# Mutating a nanobody against a heavy-metal-associated domain

The target is a heavy-metal-associated domain-containing protein from Pseudomonadota, possibly just one domain of it.

Target sequence: MERHISDFLVHLDESLPPEDQCKLEDYVRQQPCVVGAGISVDNPHLMVIAYDSACGPAKDILYSIRDEGFRAEAIGF

Starting nanobody (VHH) sequence: QVQLVESGGGLVQAGGSLRLSCAASGRTFSISAMGWFRQAPGKERESVAAIFRNSGVTHYADSVKGRFTISRDNSKNTVYLQMNSLKPEDTAVYYCAARLKGRPFDFDSFDYWGQGTQVTVSS

Co-folded model of the target and the binder:
Amino acid sequence: MERHISDFLVHLDESLPPEDQCKLEDYVRQQPCVVGAGISVDNPHLMVIAYDSACGPAKDILYSIRDEGFRAEAIGF
Amino acid sequence: QVQLVESGGGLVQAGGSLRLSCAASGRTFSISAMGWFRQAPGKERESVAAIFRNSGVTHYADSVKGRFTISRDNSKNTVYLQMNSLKPEDTAVYYCAARLKGRPFDFDSFDYWGQGTQVTVSS
């Protein structure tokens, strides 16, 4: 099965301090099909997520963030 | 169904410290966050601190930031509230609370509640 690496942006209503940003990034990296996740240094409300779109849809990753309790929405999909 | 049992309350002088514990039992895998609320006599119950079960992200009321620390031990299904630099204004009944999965987090709204533990801070 061929890998297709894509990315998408997630907007978080919450403004997280650096320690919690790291915790959220680690949580997202542990989700299926995710190859990378990072919260913008310049805008801590924005997270870039890189994933294998052949593995699973971006929506599943978004919903795992919401299931944890974050008020999150995808931007650019 | 989730049961919550608080412990660690008591009487302490201003400037002192206390550590509250809350053990969860039952269907604990259904919990997405745990937290602490407090209610002083004649006042409305207010949110104090919360921690997300899986990520460990925390939330604090402005009145306790820098003084209180919430933490978790998922192997024991337990959350802790370390309260430092206590003030008479912190005197209240402290309630442990838990939030079920599947809802957006709301710092002021939780699904299950403990019986509460009294914290009294004297001058």

The site comprises the target's helical residues Asp20, Lys23, Leu24, Tyr27, Asp67 and Glu68, and its loop residues Gly69, Phe70 and Arg71. The nanobody initially meets it with two loops, CDR2 and CDR3. All structures and binding outcomes here are computed, not measured.

Numbering is sequential along each chain and follows no antibody scheme. Every mutation is in the binder, and each step is compared with the working design, the best so far.

## 1. p.Val57Ile

The p.Val57Ile variant is predicted to bind about as well as the starting design. In CDR2, Val57 rests against the target's Asp20 and Phe70, and the longer isoleucine also reaches Lys23 and Leu24. The extra contact brings no clear predicted gain, so valine stays.

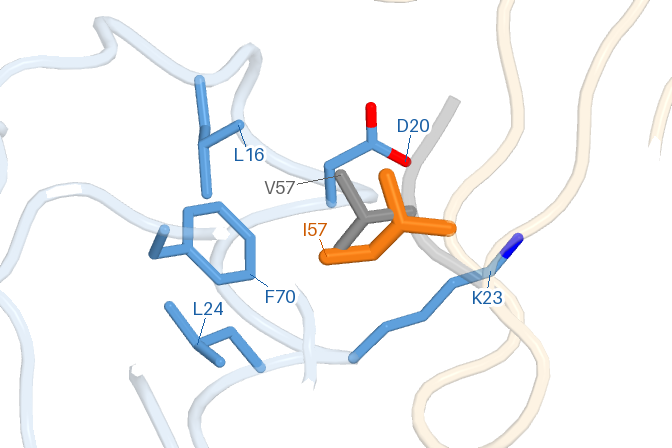
The p.Val57Ile mutation (old side chain gray, new orange) with target Asp20, Lys23, Leu24 and Phe70 (blue). Each close-up shows one of several predicted models, with close polar atoms joined by dashes; the discussion ignores those that don't recur across predictions.

## 2. p.Asn54Lys

All told, the p.Asn54Lys variant is predicted to bind more weakly. Asn54, in CDR2, touches the target's Tyr27 and hydrogen-bonds to Glu68 through both backbone and side chain. Lysine might seem a natural partner for glutamate, but the variant cannot be placed reliably, perhaps because the long side chain fits poorly.

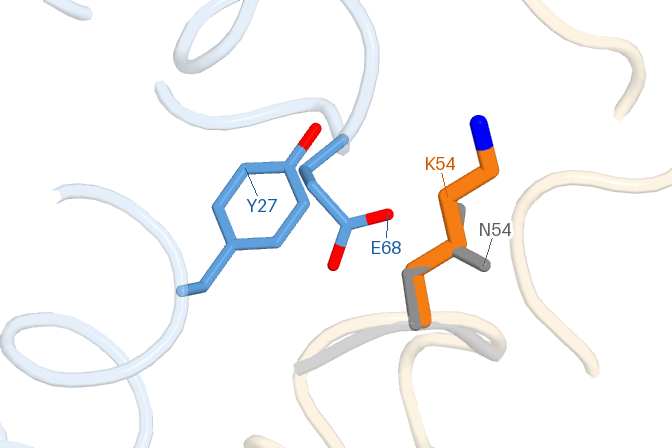
The p.Asn54Lys mutation with target Tyr27 and Glu68.

## 3. p.Ser32Ala, p.Asn54Gly and p.Val57Ile

Together, p.Ser32Ala, p.Asn54Gly and p.Val57Ile greatly increase predicted affinity, and all three enter the working design. In CDR1, Ser32 only grazes the target's Asp67 and Glu68, whereas Ala32 settles against Asp67. Gly54 keeps just the backbone hydrogen bond to Glu68, and Ile57 adds contact with Lys23.

The binder also shifts. Its Gly102 gains a backbone hydrogen bond to target Asp67 and its Phe105 reaches Arg66, while its Phe52 leaves Phe70 and its Gly56 loses a hydrogen bond to Lys23. Glycine may let CDR2 seat differently, but no single mutation can take the credit.

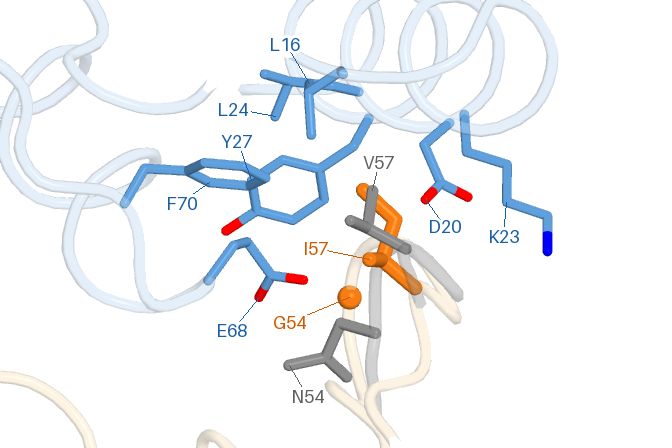
The p.Val57Ile and p.Asn54Gly mutations with target Asp20, Lys23, Tyr27, Glu68 and Phe70.

## 4. p.Gly54Arg, p.Ile57Tyr and p.Asp111Val

If p.Gly54Arg, p.Ile57Tyr and p.Asp111Val are made, the binder is expected to bind far worse, with no dependable docking. Two large side chains may crowd CDR2 where it meets the target's Glu68 and Phe70. Asp111, in CDR3, has no lasting target contact to lose.

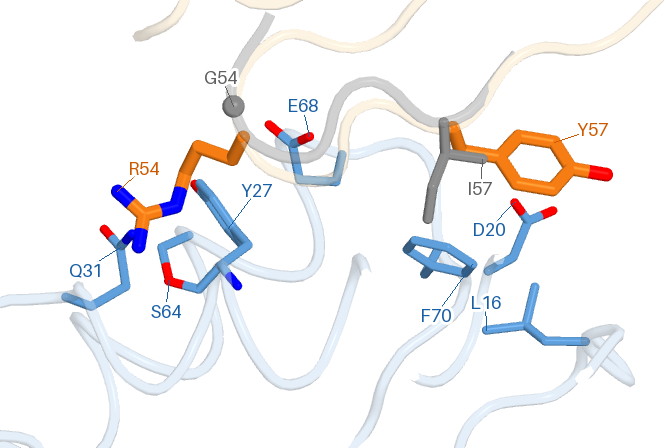
The p.Ile57Tyr and p.Gly54Arg mutations, laid onto the earlier pose, with target Asp20, Tyr27, Glu68 and Phe70.

## 5. p.Gly54Val

With p.Gly54Val, predicted binding deteriorates sharply and the binder's placement becomes uncertain. Gly54 meets target Glu68 through backbone alone. Branched valine may lack room, or may resist a backbone turn that glycine and the original asparagine can both adopt.

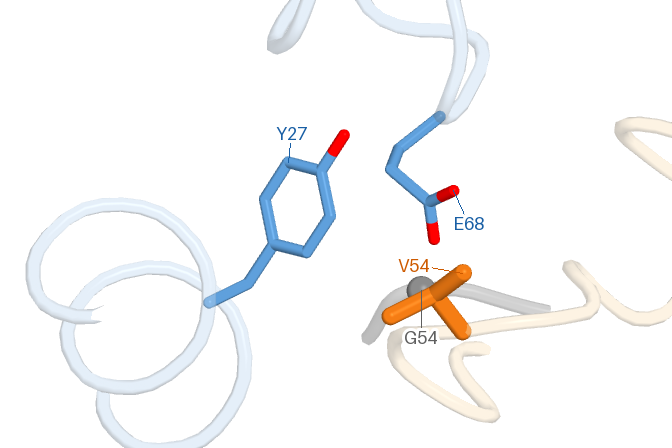
The p.Gly54Val mutation with target Tyr27 and Glu68.

## 6. p.Gly102Glu and p.Phe105Gln

The p.Gly102Glu, p.Phe105Gln variant is predicted to bind less tightly than the working design. In CDR3, Glu102 preserves the backbone hydrogen bond to target Asp67. Phe105 lies against the target's Arg66, Phe70 and Arg71, but polar Gln105 holds none of them, although binder Phe107 picks up Arg66. Losing the ring is a plausible cause, as is putting an acid near Asp67.

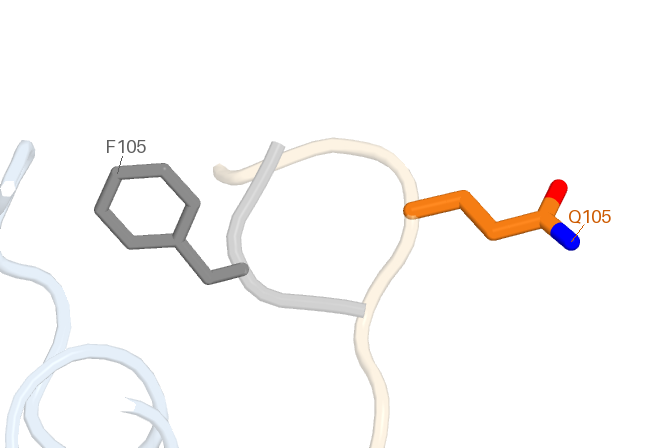
The p.Phe105Gln mutation, with the old binder laid onto the new pose and no target residue close enough to draw.

## 7. p.Gly56Asp and p.Ile57His

Overall, the p.Gly56Asp, p.Ile57His variant is predicted to bind much more weakly. Asp56, like the glycine it replaces, only brushes the target's Lys23 and Glu68. His57 keeps Phe70 but gives up isoleucine's contacts with Asp20 and Lys23. That loss may matter, or aspartate may strain CDR2.

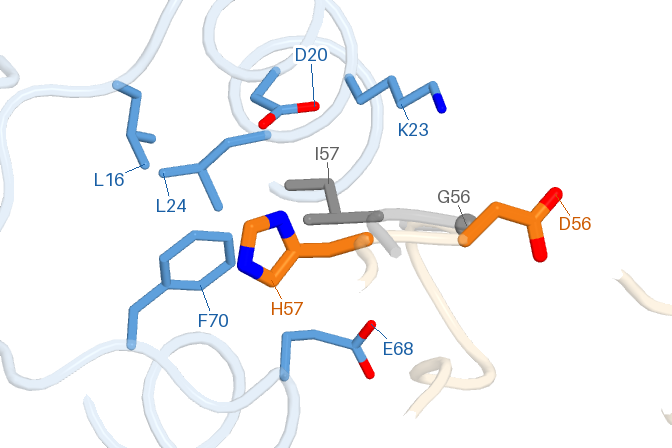
The p.Ile57His and p.Gly56Asp mutations with target Asp20, Lys23, Glu68 and Phe70.

## 8. p.Gly56Ser

The p.Gly56Ser change greatly decreases predicted affinity and leaves no trustworthy complex. Gly56 hardly contacts the target, so its contacts do not explain this. The loop may need glycine's backbone freedom, which would also fit the aspartate result.

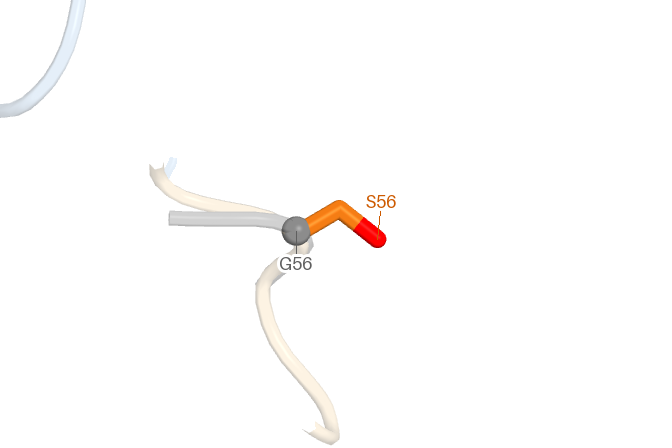
The p.Gly56Ser mutation, with no target residue close enough to draw.

## 9. p.Gly54Ser and p.Phe105Tyr

Given p.Gly54Ser and p.Phe105Tyr, the binder is expected to bind far worse, and its position is unresolved. Serine adds a side chain at the backbone contact with target Glu68, and tyrosine adds a hydroxyl to the ring beside Arg66, Phe70 and Arg71. Either small addition could be responsible.

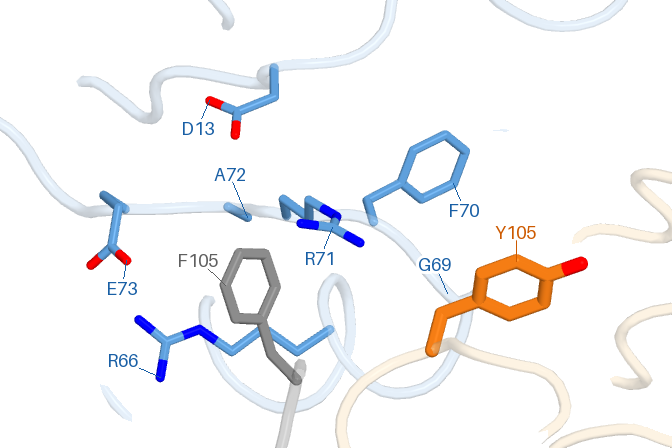
The p.Phe105Tyr mutation, laid onto the earlier pose, with target Arg66, Gly69, Phe70 and Arg71.

## 10. p.Gly54His

Under p.Gly54His, predicted binding falls steeply, with no convincing fit to the target. Histidine differs from valine in shape and polarity yet fares similarly, suggesting that space or backbone geometry beside target Glu68 is the constraint.

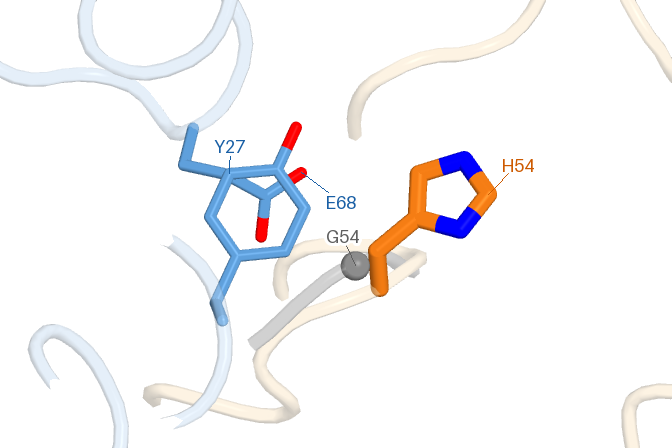
The p.Gly54His mutation with target Tyr27 and Glu68.

## 11. p.Ser55Val

The p.Ser55Val variant is expected to bind far less tightly than the working design. Ser55, in CDR2, touches the target's Tyr27 and hydrogen-bonds to Glu68 through both backbone and hydroxyl. Valine reaches Leu24 and keeps the backbone bond, but has no hydroxyl. The binder shifts, losing among other contacts its Gly102 bond to target Asp67. The added nonpolar contact apparently cannot replace the missing hydrogen bond.

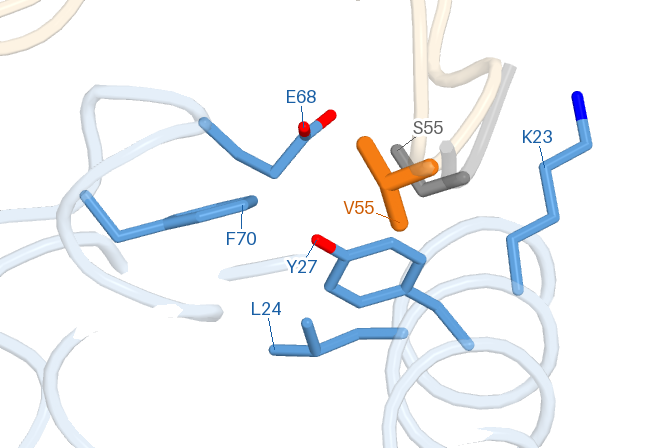
The p.Ser55Val mutation with target Leu24, Tyr27 and Glu68.

## 12. p.Phe29Asp, p.Ile57Phe and p.Gly102Asn

On balance, the p.Phe29Asp, p.Ile57Phe, p.Gly102Asn variant is predicted to bind much more weakly. Phe57 adds target Leu24, Asn102 keeps the bond to Asp67, and binder Asp108 gains a salt bridge to Arg71. However, binder Phe105 loses the target's Arg66 and Arg71. Position 29 makes no steady target contact in either form, but aspartate there might unsettle CDR1. The contacts identify no single cause.

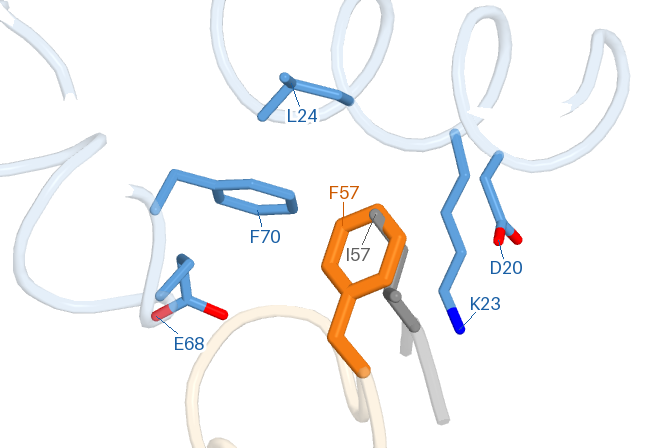
The p.Ile57Phe mutation with target Asp20, Lys23, Leu24 and Phe70.

## 13. p.Phe52His, p.Ile57Glu and p.Phe105Leu

Combined, p.Phe52His, p.Ile57Glu and p.Phe105Leu sharply decrease predicted affinity, and no reliable arrangement emerges. Phe52, in CDR2, sits against the target's Glu68 and Gly69, so three hydrophobic contact residues become more polar or smaller at once. Glu57 may also be repelled by target Asp20.

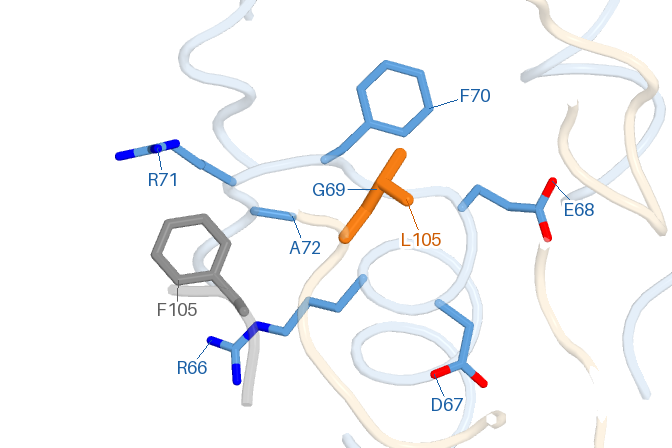
The p.Phe105Leu mutation, laid onto the earlier pose, with target Arg66, Phe70 and Arg71.

## 14. p.Ser55Thr

If p.Ser55Thr is made, the binder is expected to bind better, and Thr55 joins the working design. Threonine keeps serine's contact with target Tyr27 and both hydrogen bonds to Glu68, while also reaching Leu24. Valine has nearly the same shape and reaches Leu24 too, so the added methyl group seems to help only when the hydroxyl remains.

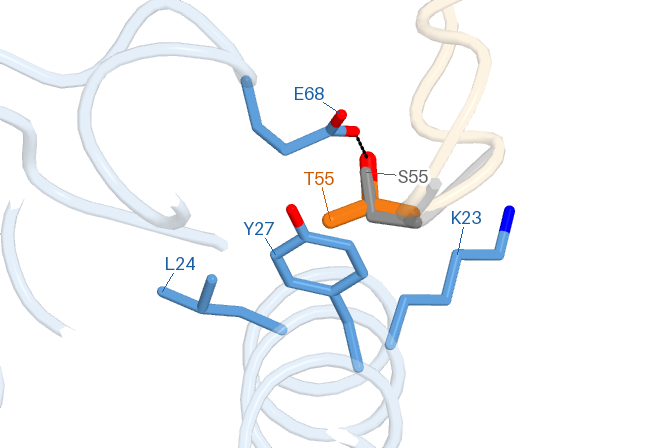
The p.Ser55Thr mutation with target Leu24, Tyr27 and Glu68.

## 15. p.Thr55Ser, p.Gly102Asn and p.Phe110Tyr

With p.Thr55Ser, p.Gly102Asn and p.Phe110Tyr, predicted binding deteriorates. Ser55 still hydrogen-bonds to target Glu68 but loses Leu24, and Asn102 only skims Asp67. Position 110, in CDR3, forms no stable target contact either way. The result agrees with step 14, although the other two mutations may contribute.

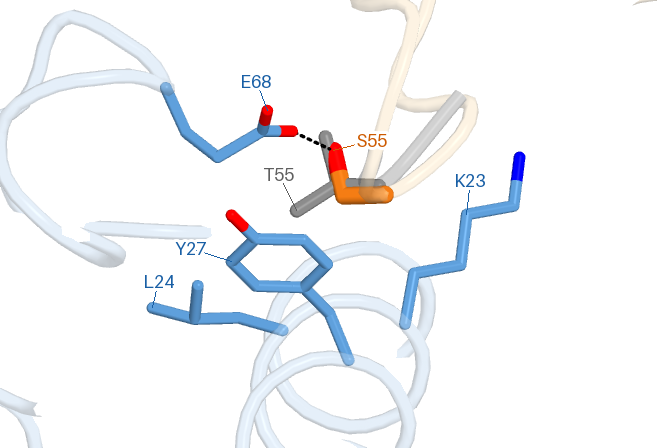
The p.Thr55Ser mutation with target Leu24, Tyr27 and Glu68.

## 16. p.Phe52Leu and p.Asp106Glu

The p.Phe52Leu, p.Asp106Glu variant is predicted to bind far more tightly, and both mutations enter the working design. Leu52 trades the target's Glu68 and Gly69 for hydrophobic Phe70. In CDR3, Asp106 has no steady partner, whereas glutamate, one methylene longer, forms a salt bridge with target Arg71.

Binder Pro104 also gains contact with Arg71, while Ile57 lets go of Phe70 and Gly102 loses its bond to Asp67. Both mutations make chemical sense, but their contributions cannot be separated.

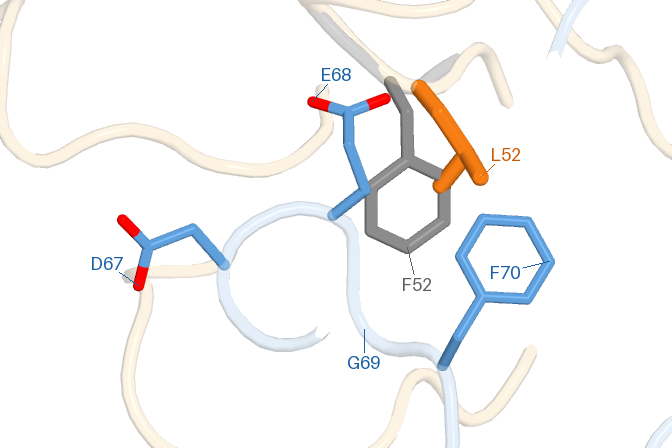
The p.Phe52Leu mutation with target Glu68, Gly69 and Phe70.

## 17. p.Leu52Ile and p.Gly54Glu

Taken as a whole, the p.Leu52Ile, p.Gly54Glu variant is predicted to bind much more weakly, with no credible docking. Isoleucine branches nearer the backbone than leucine and may fit target Phe70 differently. Glutamate brings bulk and like charge toward target Glu68, and earlier results make position 54 the likelier cause.

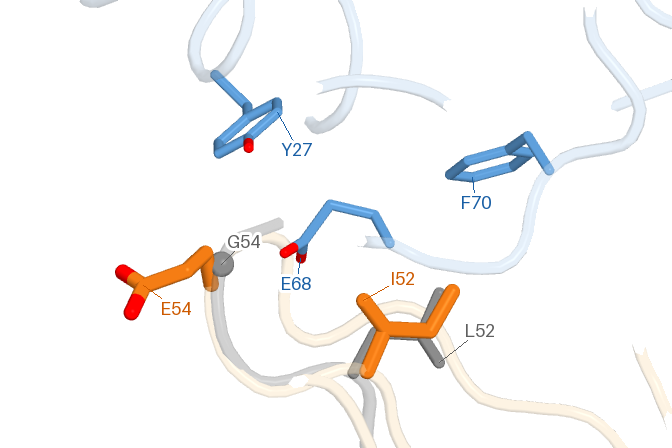
The p.Gly54Glu and p.Leu52Ile mutations with target Tyr27, Glu68 and Phe70.

## 18. p.Pro104Arg

The p.Pro104Arg change greatly decreases predicted affinity. Pro104, in CDR3, rests against target Arg71. Arginine keeps that contact but brings two positive charges together. Repulsion, perhaps with the loss of proline's rigidity, appears to outweigh new contacts from binder Arg99 to target Glu68 and binder Phe105 to target Glu14.

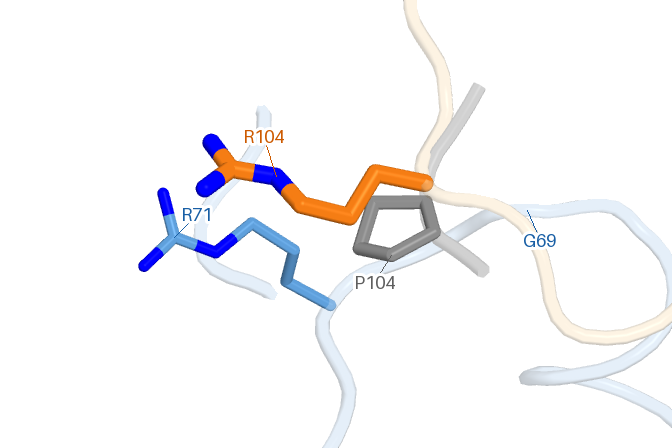
The p.Pro104Arg mutation with target Gly69 and Arg71.

## The final design

The best design overall comes from step 16 and carries p.Ser32Ala, p.Phe52Leu, p.Asn54Gly, p.Ser55Thr, p.Val57Ile and p.Asp106Glu. It is predicted to bind far better than the start, with a confidently modelled interface.

Final sequence: QVQLVESGGGLVQAGGSLRLSCAASGRTFSIAAMGWFRQAPGKERESVAAILRGTGITHYADSVKGRFTISRDNSKNTVYLQMNSLKPEDTAVYYCAARLKGRPFEFDSFDYWGQGTQVTVSS

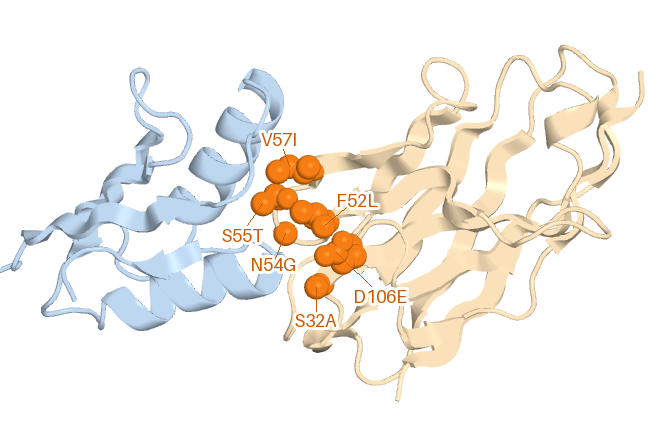
The final complex, with the target pale blue, the binder pale orange and side chains that differ from the start as orange spheres.

## What this target wants from a binder

In CDR2, the predictions favor gripping the target's Glu68 with the backbone of Gly54 and with both the backbone and hydroxyl of Thr55, which also meets Leu24 and Tyr27. They favor glycine at 56 and aliphatic side chains on either side: Leu52 against target Phe70, and Ile57 against Asp20 and Lys23.

In CDR3, they favor Pro104 and acidic Glu106 at the target's Arg71, with Phe105 lying against Gly69 and hydrogen-bonding to it backbone to backbone. Binder Lys101 adds contact with target Asp67. Support for Ala32, Leu52, Ile57, Phe105 and Glu106 comes from combined mutations and is less specific.

The predictions argue against replacing glycine at 54 or 56, removing the hydroxyl at 55, or placing positive charge beside the target's Arg71. More tentatively, they disfavor aromatic or charged residues at 57 and replacements for Phe105.